# Tuning a minibinder against a helix-turn-helix protein

The binder covers a broad, largely hydrophobic surface with an acidic edge on its target, a DNA-binding helix-turn-helix protein from Lachnoanaerobaculum.

Target sequence: MAIAICNTETITDINIVTRKFIKKYCLPAKNHSLHQYTEVVNRSISYIEMHYADKLSLSILASYLHVSKNYLSAVFKKQLGKTVTEFIHEIRMDKAIFLLNSTKLSIDDISAICGYSDSNYFCRIFKNRYKLSPGQYRNNLLQK

Starting binder, 63 residues: MTRAERIENYLEERVKLAFKQIQYYSENSKGGDEKHKEKLIEAKEAFEFYLGALLPYQPKLAN

Here is the predicted structure of the unmutated complex.
Amino acid sequence: MAIAICNTETITDINIVTRKFIKKYCLPAKNHSLHQYTEVVNRSISYIEMHYADKLSLSILASYLHVSKNYLSAVFKKQLGKTVTEFIHEIRMDKAIFLLNSTKLSIDDISAICGYSDSNYFCRIFKNRYKLSPGQYRNNLLQK
Amino acid sequence: MTRAERIENYLEERVKLAFKQIQYYSENSKGGDEKHKEKLIEAKEAFEFYLGALLPYQPKLAN
């Protein structure tokens, strides 16, 4: 990884080097961190993790997986104990926490990066989960 | 410049920064310097995060 990375200057080149390294040393060796769920649910999780910032919904996910919404909703809830929507928000909130900890981006920009078109809605979801607004959360970090 | 363009530029710069940090801490963690090893882990996490966040703005990265 480190040696190959040293000679790379563009995002595409960096991504290629990183993926080549992962393929060579990681993927063939057993890249199944996914094993406790059925294939449909594992593919759902992978899709959400990759596309969390895009427009996502049960309908979009079911269409991607070529299954009915009712089937996906039922199997997802059974195996994960939460709805597709709840899981999408959970992933997005984890990303928001990373950005709040690591950057000085505005709350509006963090909201957009996490896939929310309405930052007020983002703030309500965040506060419901963490009991603080994003701004209050960040202020607590800075004062420590 | 649009909001989307500003965010894309920011994420790109954070990917590049994390990449340079990986290079630096990989080269300077020889001899068991635990603080540099911790920084390397952080840099790798940042790299993966910002690269993933950049994907909606540069879909070719998924290829």

The binder's first helix runs from target Asp108 and Asp109 to target Ile11 and Ile14. Its second helix covers target Lys95, Phe98 and Leu99 and reaches the target loop containing Ala53 and Asp54.

All structures and outcomes here are computed, with each mutation's effect inferred from a predicted interface rather than measured. Each candidate is compared with its parent, the best design so far. Residues are the binder's unless marked as the target's.

## Candidate 1: F19L, A46I

What happens when one hydrophobic side chain shrinks and another grows?

Result: The pair is predicted to be tolerated, and the parent stays. In a shifted pose, Leu19 meets target Phe21, whereas Phe19 met target Ile14. Ile46 rests against target Phe98, which Ala46 only grazed, yet there is no net gain.

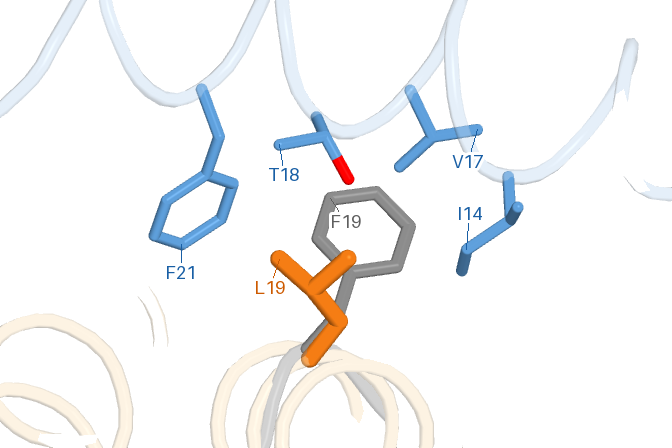
F19L near target Ile14 and Phe21, old binder overlaid on the new pose, with the old side chain gray, the new orange and target residues blue. These views use one predicted model apiece and draw its polar contacts as dashes; the text counts only contacts that most of the models share.

## Candidate 2: R14V, F49W

How does a larger ring at 49 fare alongside valine at 14?

Result: The predicted effect is strongly negative. Phe49 lay against target Lys95, Phe98 and Leu99, while Arg14 only brushed the target. The binder can no longer be placed reliably, perhaps because tryptophan is too bulky.

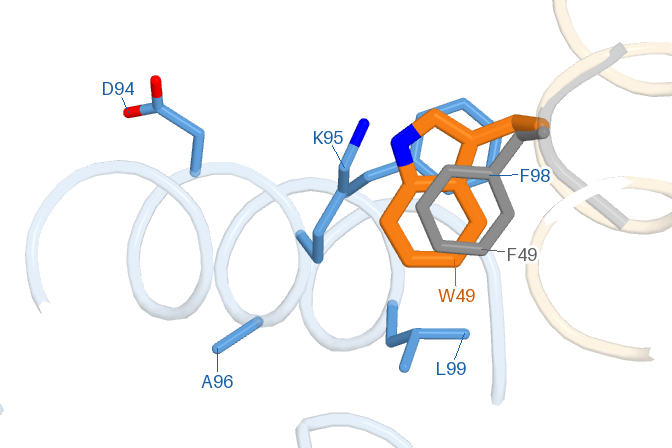
F49W overlaid on the parent's pose, near target Lys95, Phe98 and Leu99.

## Candidate 3: R3K, V15A

What do two smaller side chains do in the first helix?

Result: This candidate comes out ahead in the prediction and becomes the parent. Lys3 gives up Arg3's salt bridge to target Asp109, Ala15 still contacts target Ile11, and Leu11 gains target Ile113. The helix may settle better, but neither mutation is tested alone.

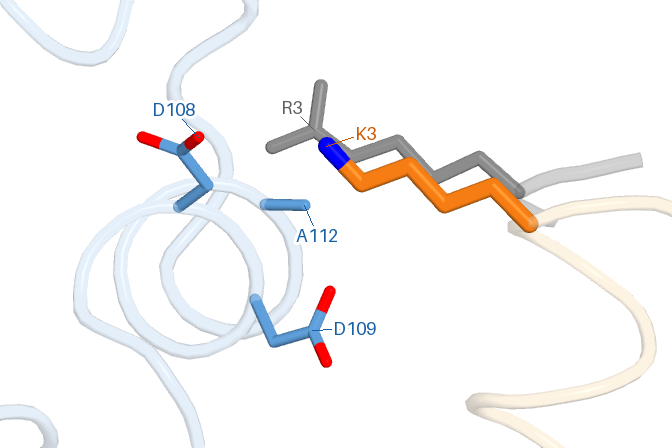
R3K beside target Asp108, Asp109 and Ala112.

## Candidate 4: I7K, S26F, F49H

What if two hydrophobic positions turn polar and a serine turns aromatic?

Result: The design is far less likely to bind, by the model, and has no dependable placement. Ile7 covered target Asp109 and Ile113, and Phe49 the target's Phe98 patch. Losing that nonpolar packing probably matters more than replacing Ser26, which had no lasting contact.

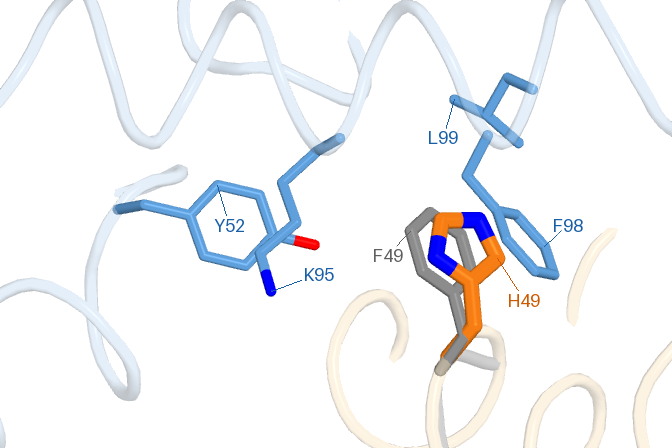
F49H overlaid on the parent's pose, near target Tyr52, Lys95, Phe98 and Leu99.

## Candidate 5: F19N, L61H

How do polar residues fare at 19 and 61?

Result: The modelled interaction gets weaker. Phe19 touched target Ile3 and Ile14, and Leu61 target Thr12, Asn15 and Arg19. Neither replacement holds a contact, and the shifted binder loses packing elsewhere too.

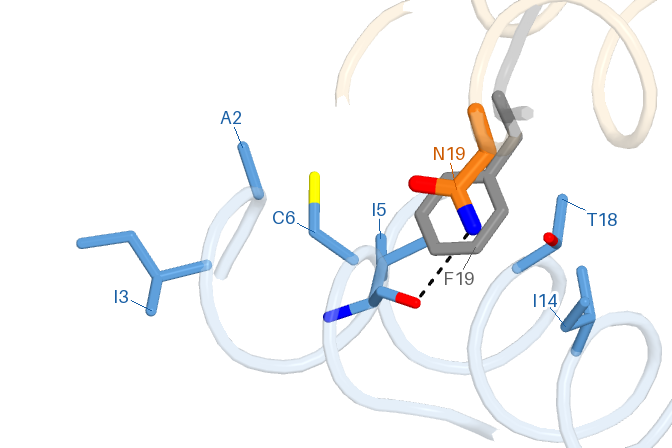
F19N near target Ile3, Ile5 and Ile14.

## Candidate 6: Y10A, E48D

What follows from removing a ring and shortening an acid?

Result: The pair is predicted to be very damaging. Tyr10 spanned target Thr103 and Leu105, but Ala10 reaches only the latter. Position 48 has no stable contact either way, so the missing ring is the likelier cause.

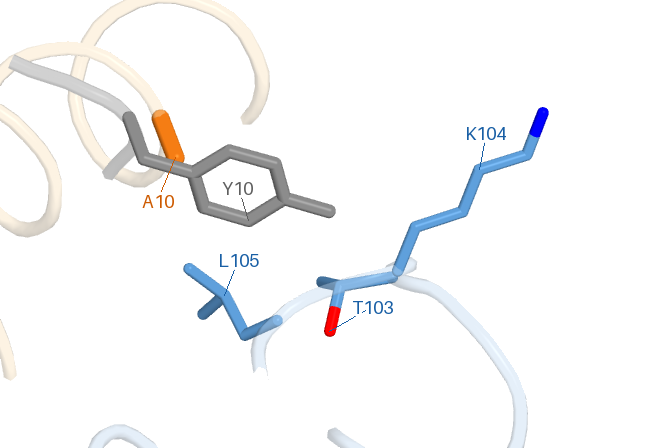
Y10A beside target Thr103, Lys104 and Leu105.

## Candidate 7: F19M, F47V

Can aliphatic side chains stand in for two phenylalanines?

Result: The candidate falls behind in the prediction. Both rings leaned on target Ile14. The binder shifts, with Met19 meeting target Thr18 and Val47 target Ile22, which suggests that shape matters as well as hydrophobicity.

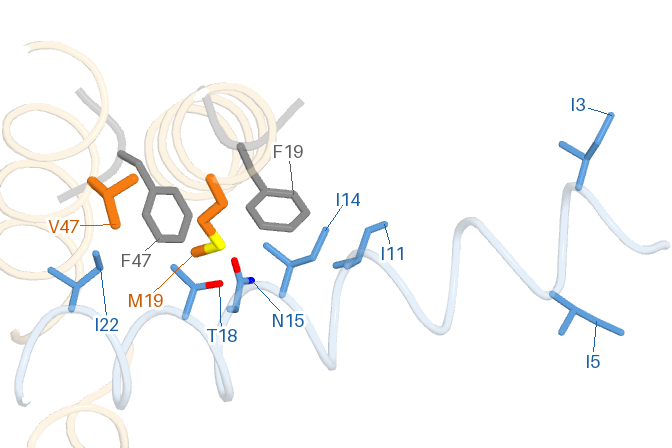
F19M and F47V near target Ile14, Thr18 and Ile22.

## Candidate 8: Y10A, F19L

How does alanine at 10 combine with leucine at 19?

Result: Binding becomes much less likely, by the model. Tyr10 covered target Thr103 and Leu105, and Phe19 target Ile3 and Ile14; now no reliable arrangement emerges. Y10A is the main suspect, since candidate 6 shares it and candidate 1 tolerates F19L.

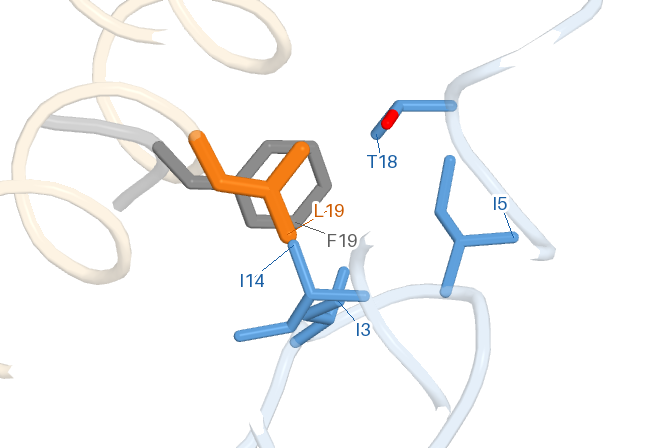
F19L near target Ile3, Ile5 and Ile14.

## Candidate 9: K3R, A15V, E45K

What if the original residues 3 and 15 return, with a charge reversal at 45?

Result: The predicted effect is negative. Arg3 regains its salt bridge to target Asp109, but Val15 loses target Ile11 and Leu11 loses target Ile113. Position 45 stays unengaged. Packing may count for more here than that salt bridge.

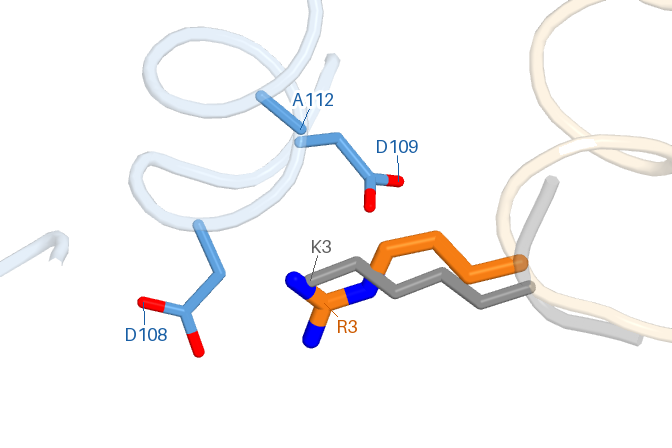
K3R beside target Asp108 and Asp109.

## Candidate 10: R6G, I7V, A62M

What comes of trimming two neighbours and adding methionine near the tail?

Result: The design comes out far behind in the prediction, with its placement uncertain. Arg6 paired with target Asp109, Ile7 covered target Asp109 and Ile113, and Ala62 had no regular partner. Glycine removes the charge and may also loosen the helix.

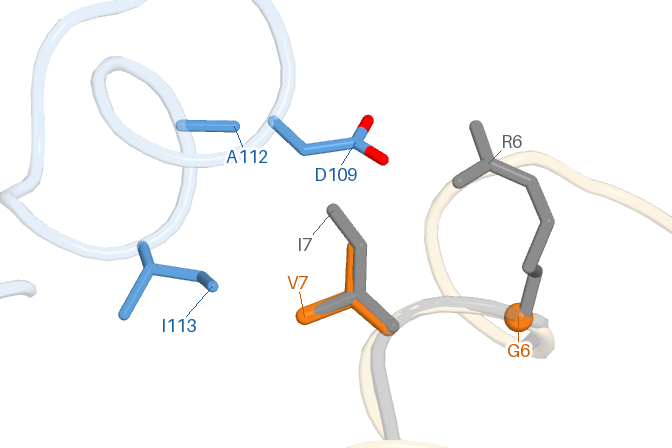
R6G and I7V overlaid on the parent's pose, near target Asp109 and Ile113.

## Candidate 11: E45I, P56A, P59H

How does the second helix respond to replacing a glutamate and two prolines?

Result: The trio is predicted to be advantageous and gives the new parent. The pose moves, and Ala56 meets target Tyr52, whereas Pro56 met target Ala53 and Asp54. Unlike Pro59, His59 engages target His51 and hydrogen-bonds to target Asp54. Ile45 just grazes target Phe98. Removing prolines may help the helix fit this loop, though no single mutation can be credited.

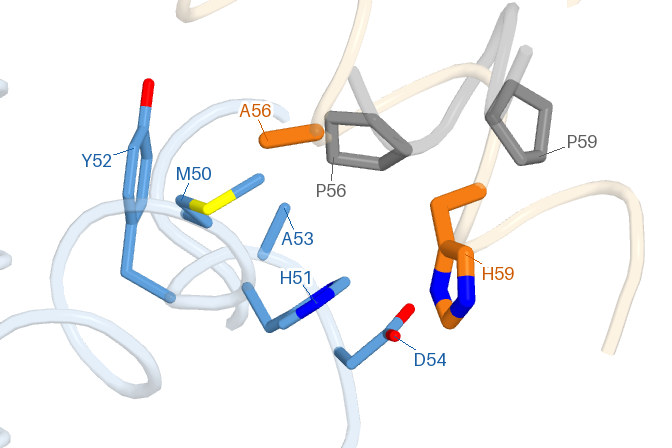
P56A and P59H near target His51, Tyr52 and Asp54, old binder overlaid on the new pose.

## Candidate 12: E12D, A53M

What do a shorter acid and a longer hydrophobic side chain bring?

Result: The prediction is about level, so the parent remains. Asp12, like Glu12, skims target Ile11. Met53 reaches target Lys95, Phe98, Leu99 and Ile113, where Ala53 made little contact. However, the pose shifts and Phe49 loses target Leu99, possibly cancelling the gain.

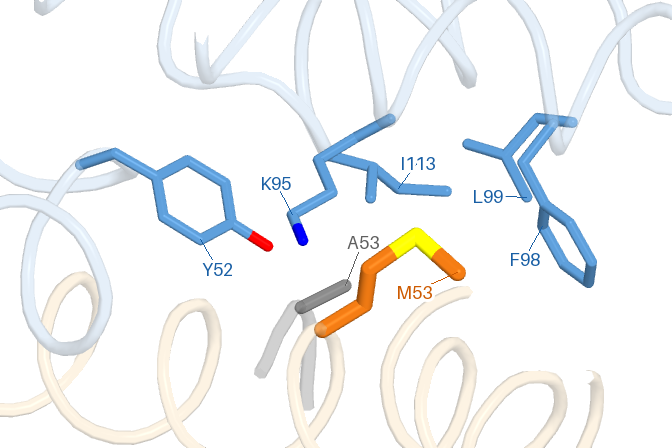
A53M among target Lys95, Phe98, Leu99 and Ile113.

## Candidate 13: A46L, Y50R

Do leucine and arginine suit the surface around target Phe98?

Result: They are predicted to be severely damaging, and no trustworthy pose remains. Tyr50 lay on target Phe98 and Thr103, with Ala46 just touching the former. Arginine may replace the ring poorly, or leucine may crowd the site.

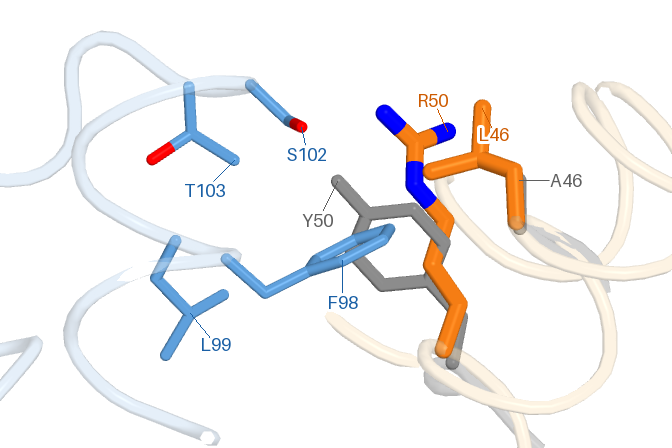
A46L and Y50R overlaid on the parent's pose, near target Phe98 and Thr103.

## Candidate 14: F49Y, G52P

What is the effect of an added hydroxyl and a proline?

Result: The modelled interaction gets much weaker. Tyr49 keeps target Lys95 and Phe98 but loses target Leu99. Pro52, like Gly52, hardly reaches target Tyr52. The hydroxyl may suit this patch badly, or proline may distort the helix.

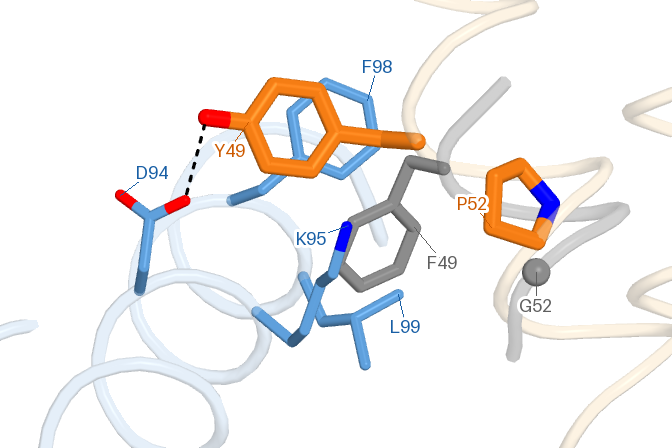
F49Y and G52P with target Lys95, Phe98 and Leu99.

## Candidate 15: F47R, L55E

Can two hydrophobic positions with little target contact take charges?

Result: The predicted effect is large and negative. Phe47 only brushed target Thr18, Leu55 had no firm partner, and neither replacement finds one. The pose shifts, but the contacts do not explain the drop.

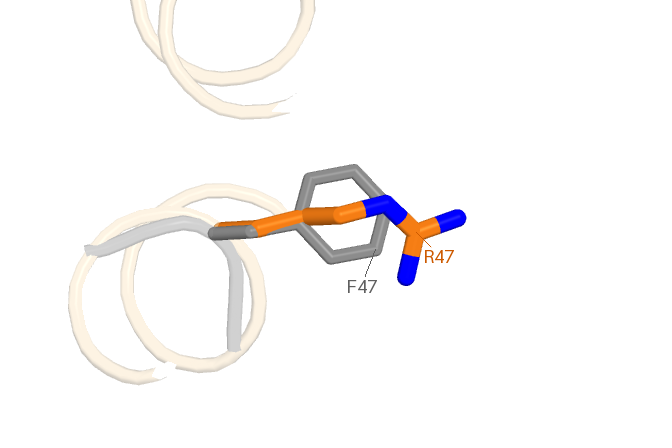
F47R, old binder overlaid on the new pose, with no target residue close enough to draw.

## Candidate 16: K16P, F19D

How does the first helix take a proline and an aspartate?

Result: This design is far less likely to bind, by the model. Lys16 skimmed target Ile11 and Ile14, while Phe19 and both replacements lack stable contacts. The binder moves and Leu11 loses target Ile113, perhaps because proline disrupts the helix.

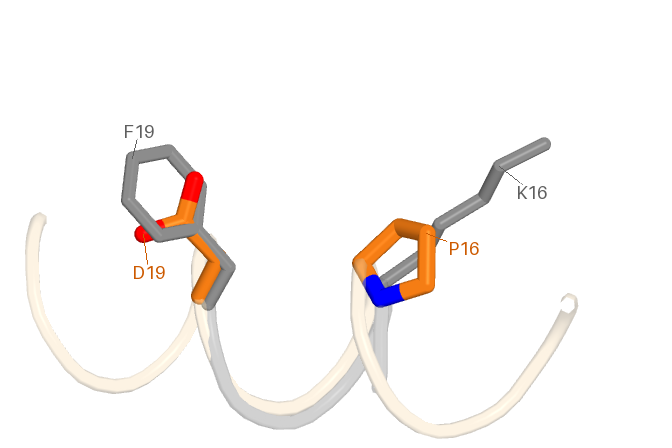
K16P and F19D, old binder overlaid on the new pose, with no target residue close enough to draw.

## Candidate 17: I41E, K60A

What happens when the binder gains an acid and drops a lysine?

Result: The modelled interaction gets stronger, and both mutations are carried forward. Ala60 keeps target Ala53 and Asp54, including a backbone hydrogen bond to the latter. Lys60's bond to target Ala112 disappears, and Tyr57 packs there instead, possibly using the freed space. Position 41 stays off the interface, though it could act indirectly.

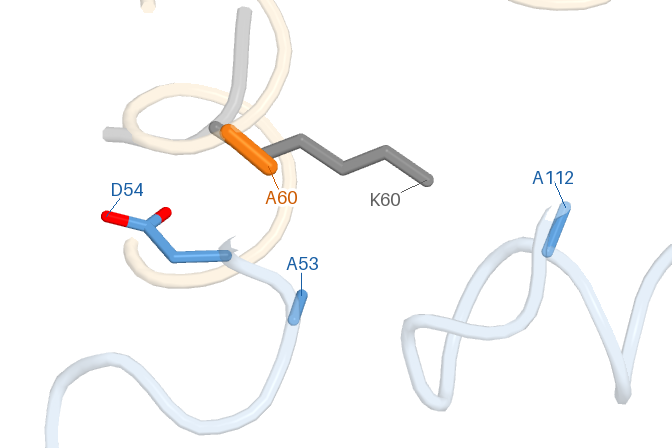
K60A near target Ala53, Asp54 and Ala112.

## Candidate 18: E8Q, F47R, Y50F

How does arginine at 47 fare with two conservative mutations?

Result: The candidate comes out behind in the prediction. Phe47 now sits on target Thr18 and Ile22 in the parent, and Arg47 loses both as the pose shifts. Phe50 retains target Phe98 and Thr103, and position 8 remains unengaged, so F47R is the likeliest cause.

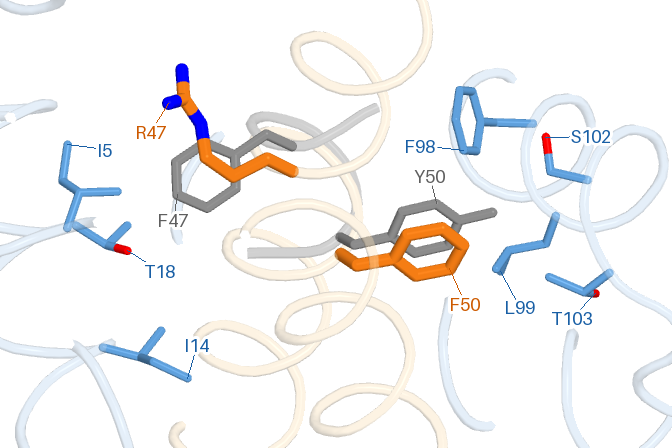
F47R and Y50F with target Thr18, Phe98 and Thr103.

## The final design: R3K, V15A, I41E, E45I, P56A, P59H, K60A

Candidate 17 is the best overall, far ahead of the start in the prediction and with a confidently modelled interface.

Final sequence: MTKAERIENYLEERAKLAFKQIQYYSENSKGGDEKHKEKLEEAKIAFEFYLGALLAYQHALAN

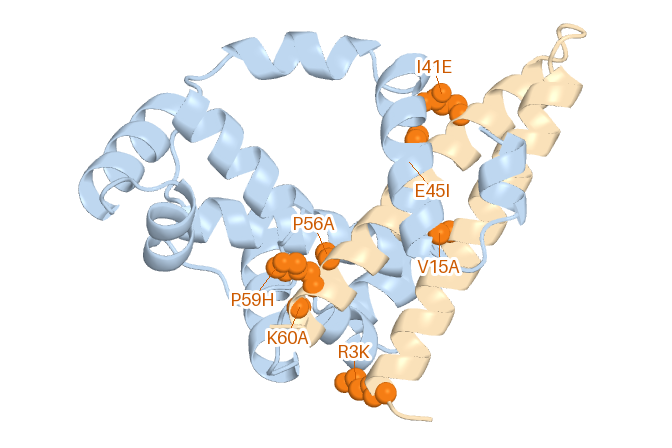
The final complex, target pale blue and binder pale orange, with side chains changed from the start as orange spheres.

## What this target wants from a binder

The predictions favor aromatic rings across the main surface: Phe49 on target Lys95, Phe98 and Leu99, Tyr50 on target Phe98 and Thr103, and Tyr10 on target Thr103 and Leu105. Large hydrophobic residues also suit 47, against target Thr18 and Ile22, and 19, whose partners vary with the pose.

At the acidic edge, the preferred design pairs Lys3 with target Asp108 and Arg6 with target Asp109, while Ile7 and Leu11 cover target Ile113. Along the target loop from His51 to Asp54, it places small alanines at 56 and 60 around a hydrogen-bonding His59.

The predictions disfavor larger or more polar rings at 49, alanine at 10, polar or charged residues at 19, 47 and 50, and new prolines within the helices. Because the mutations come in groups, each of these preferences is an inference.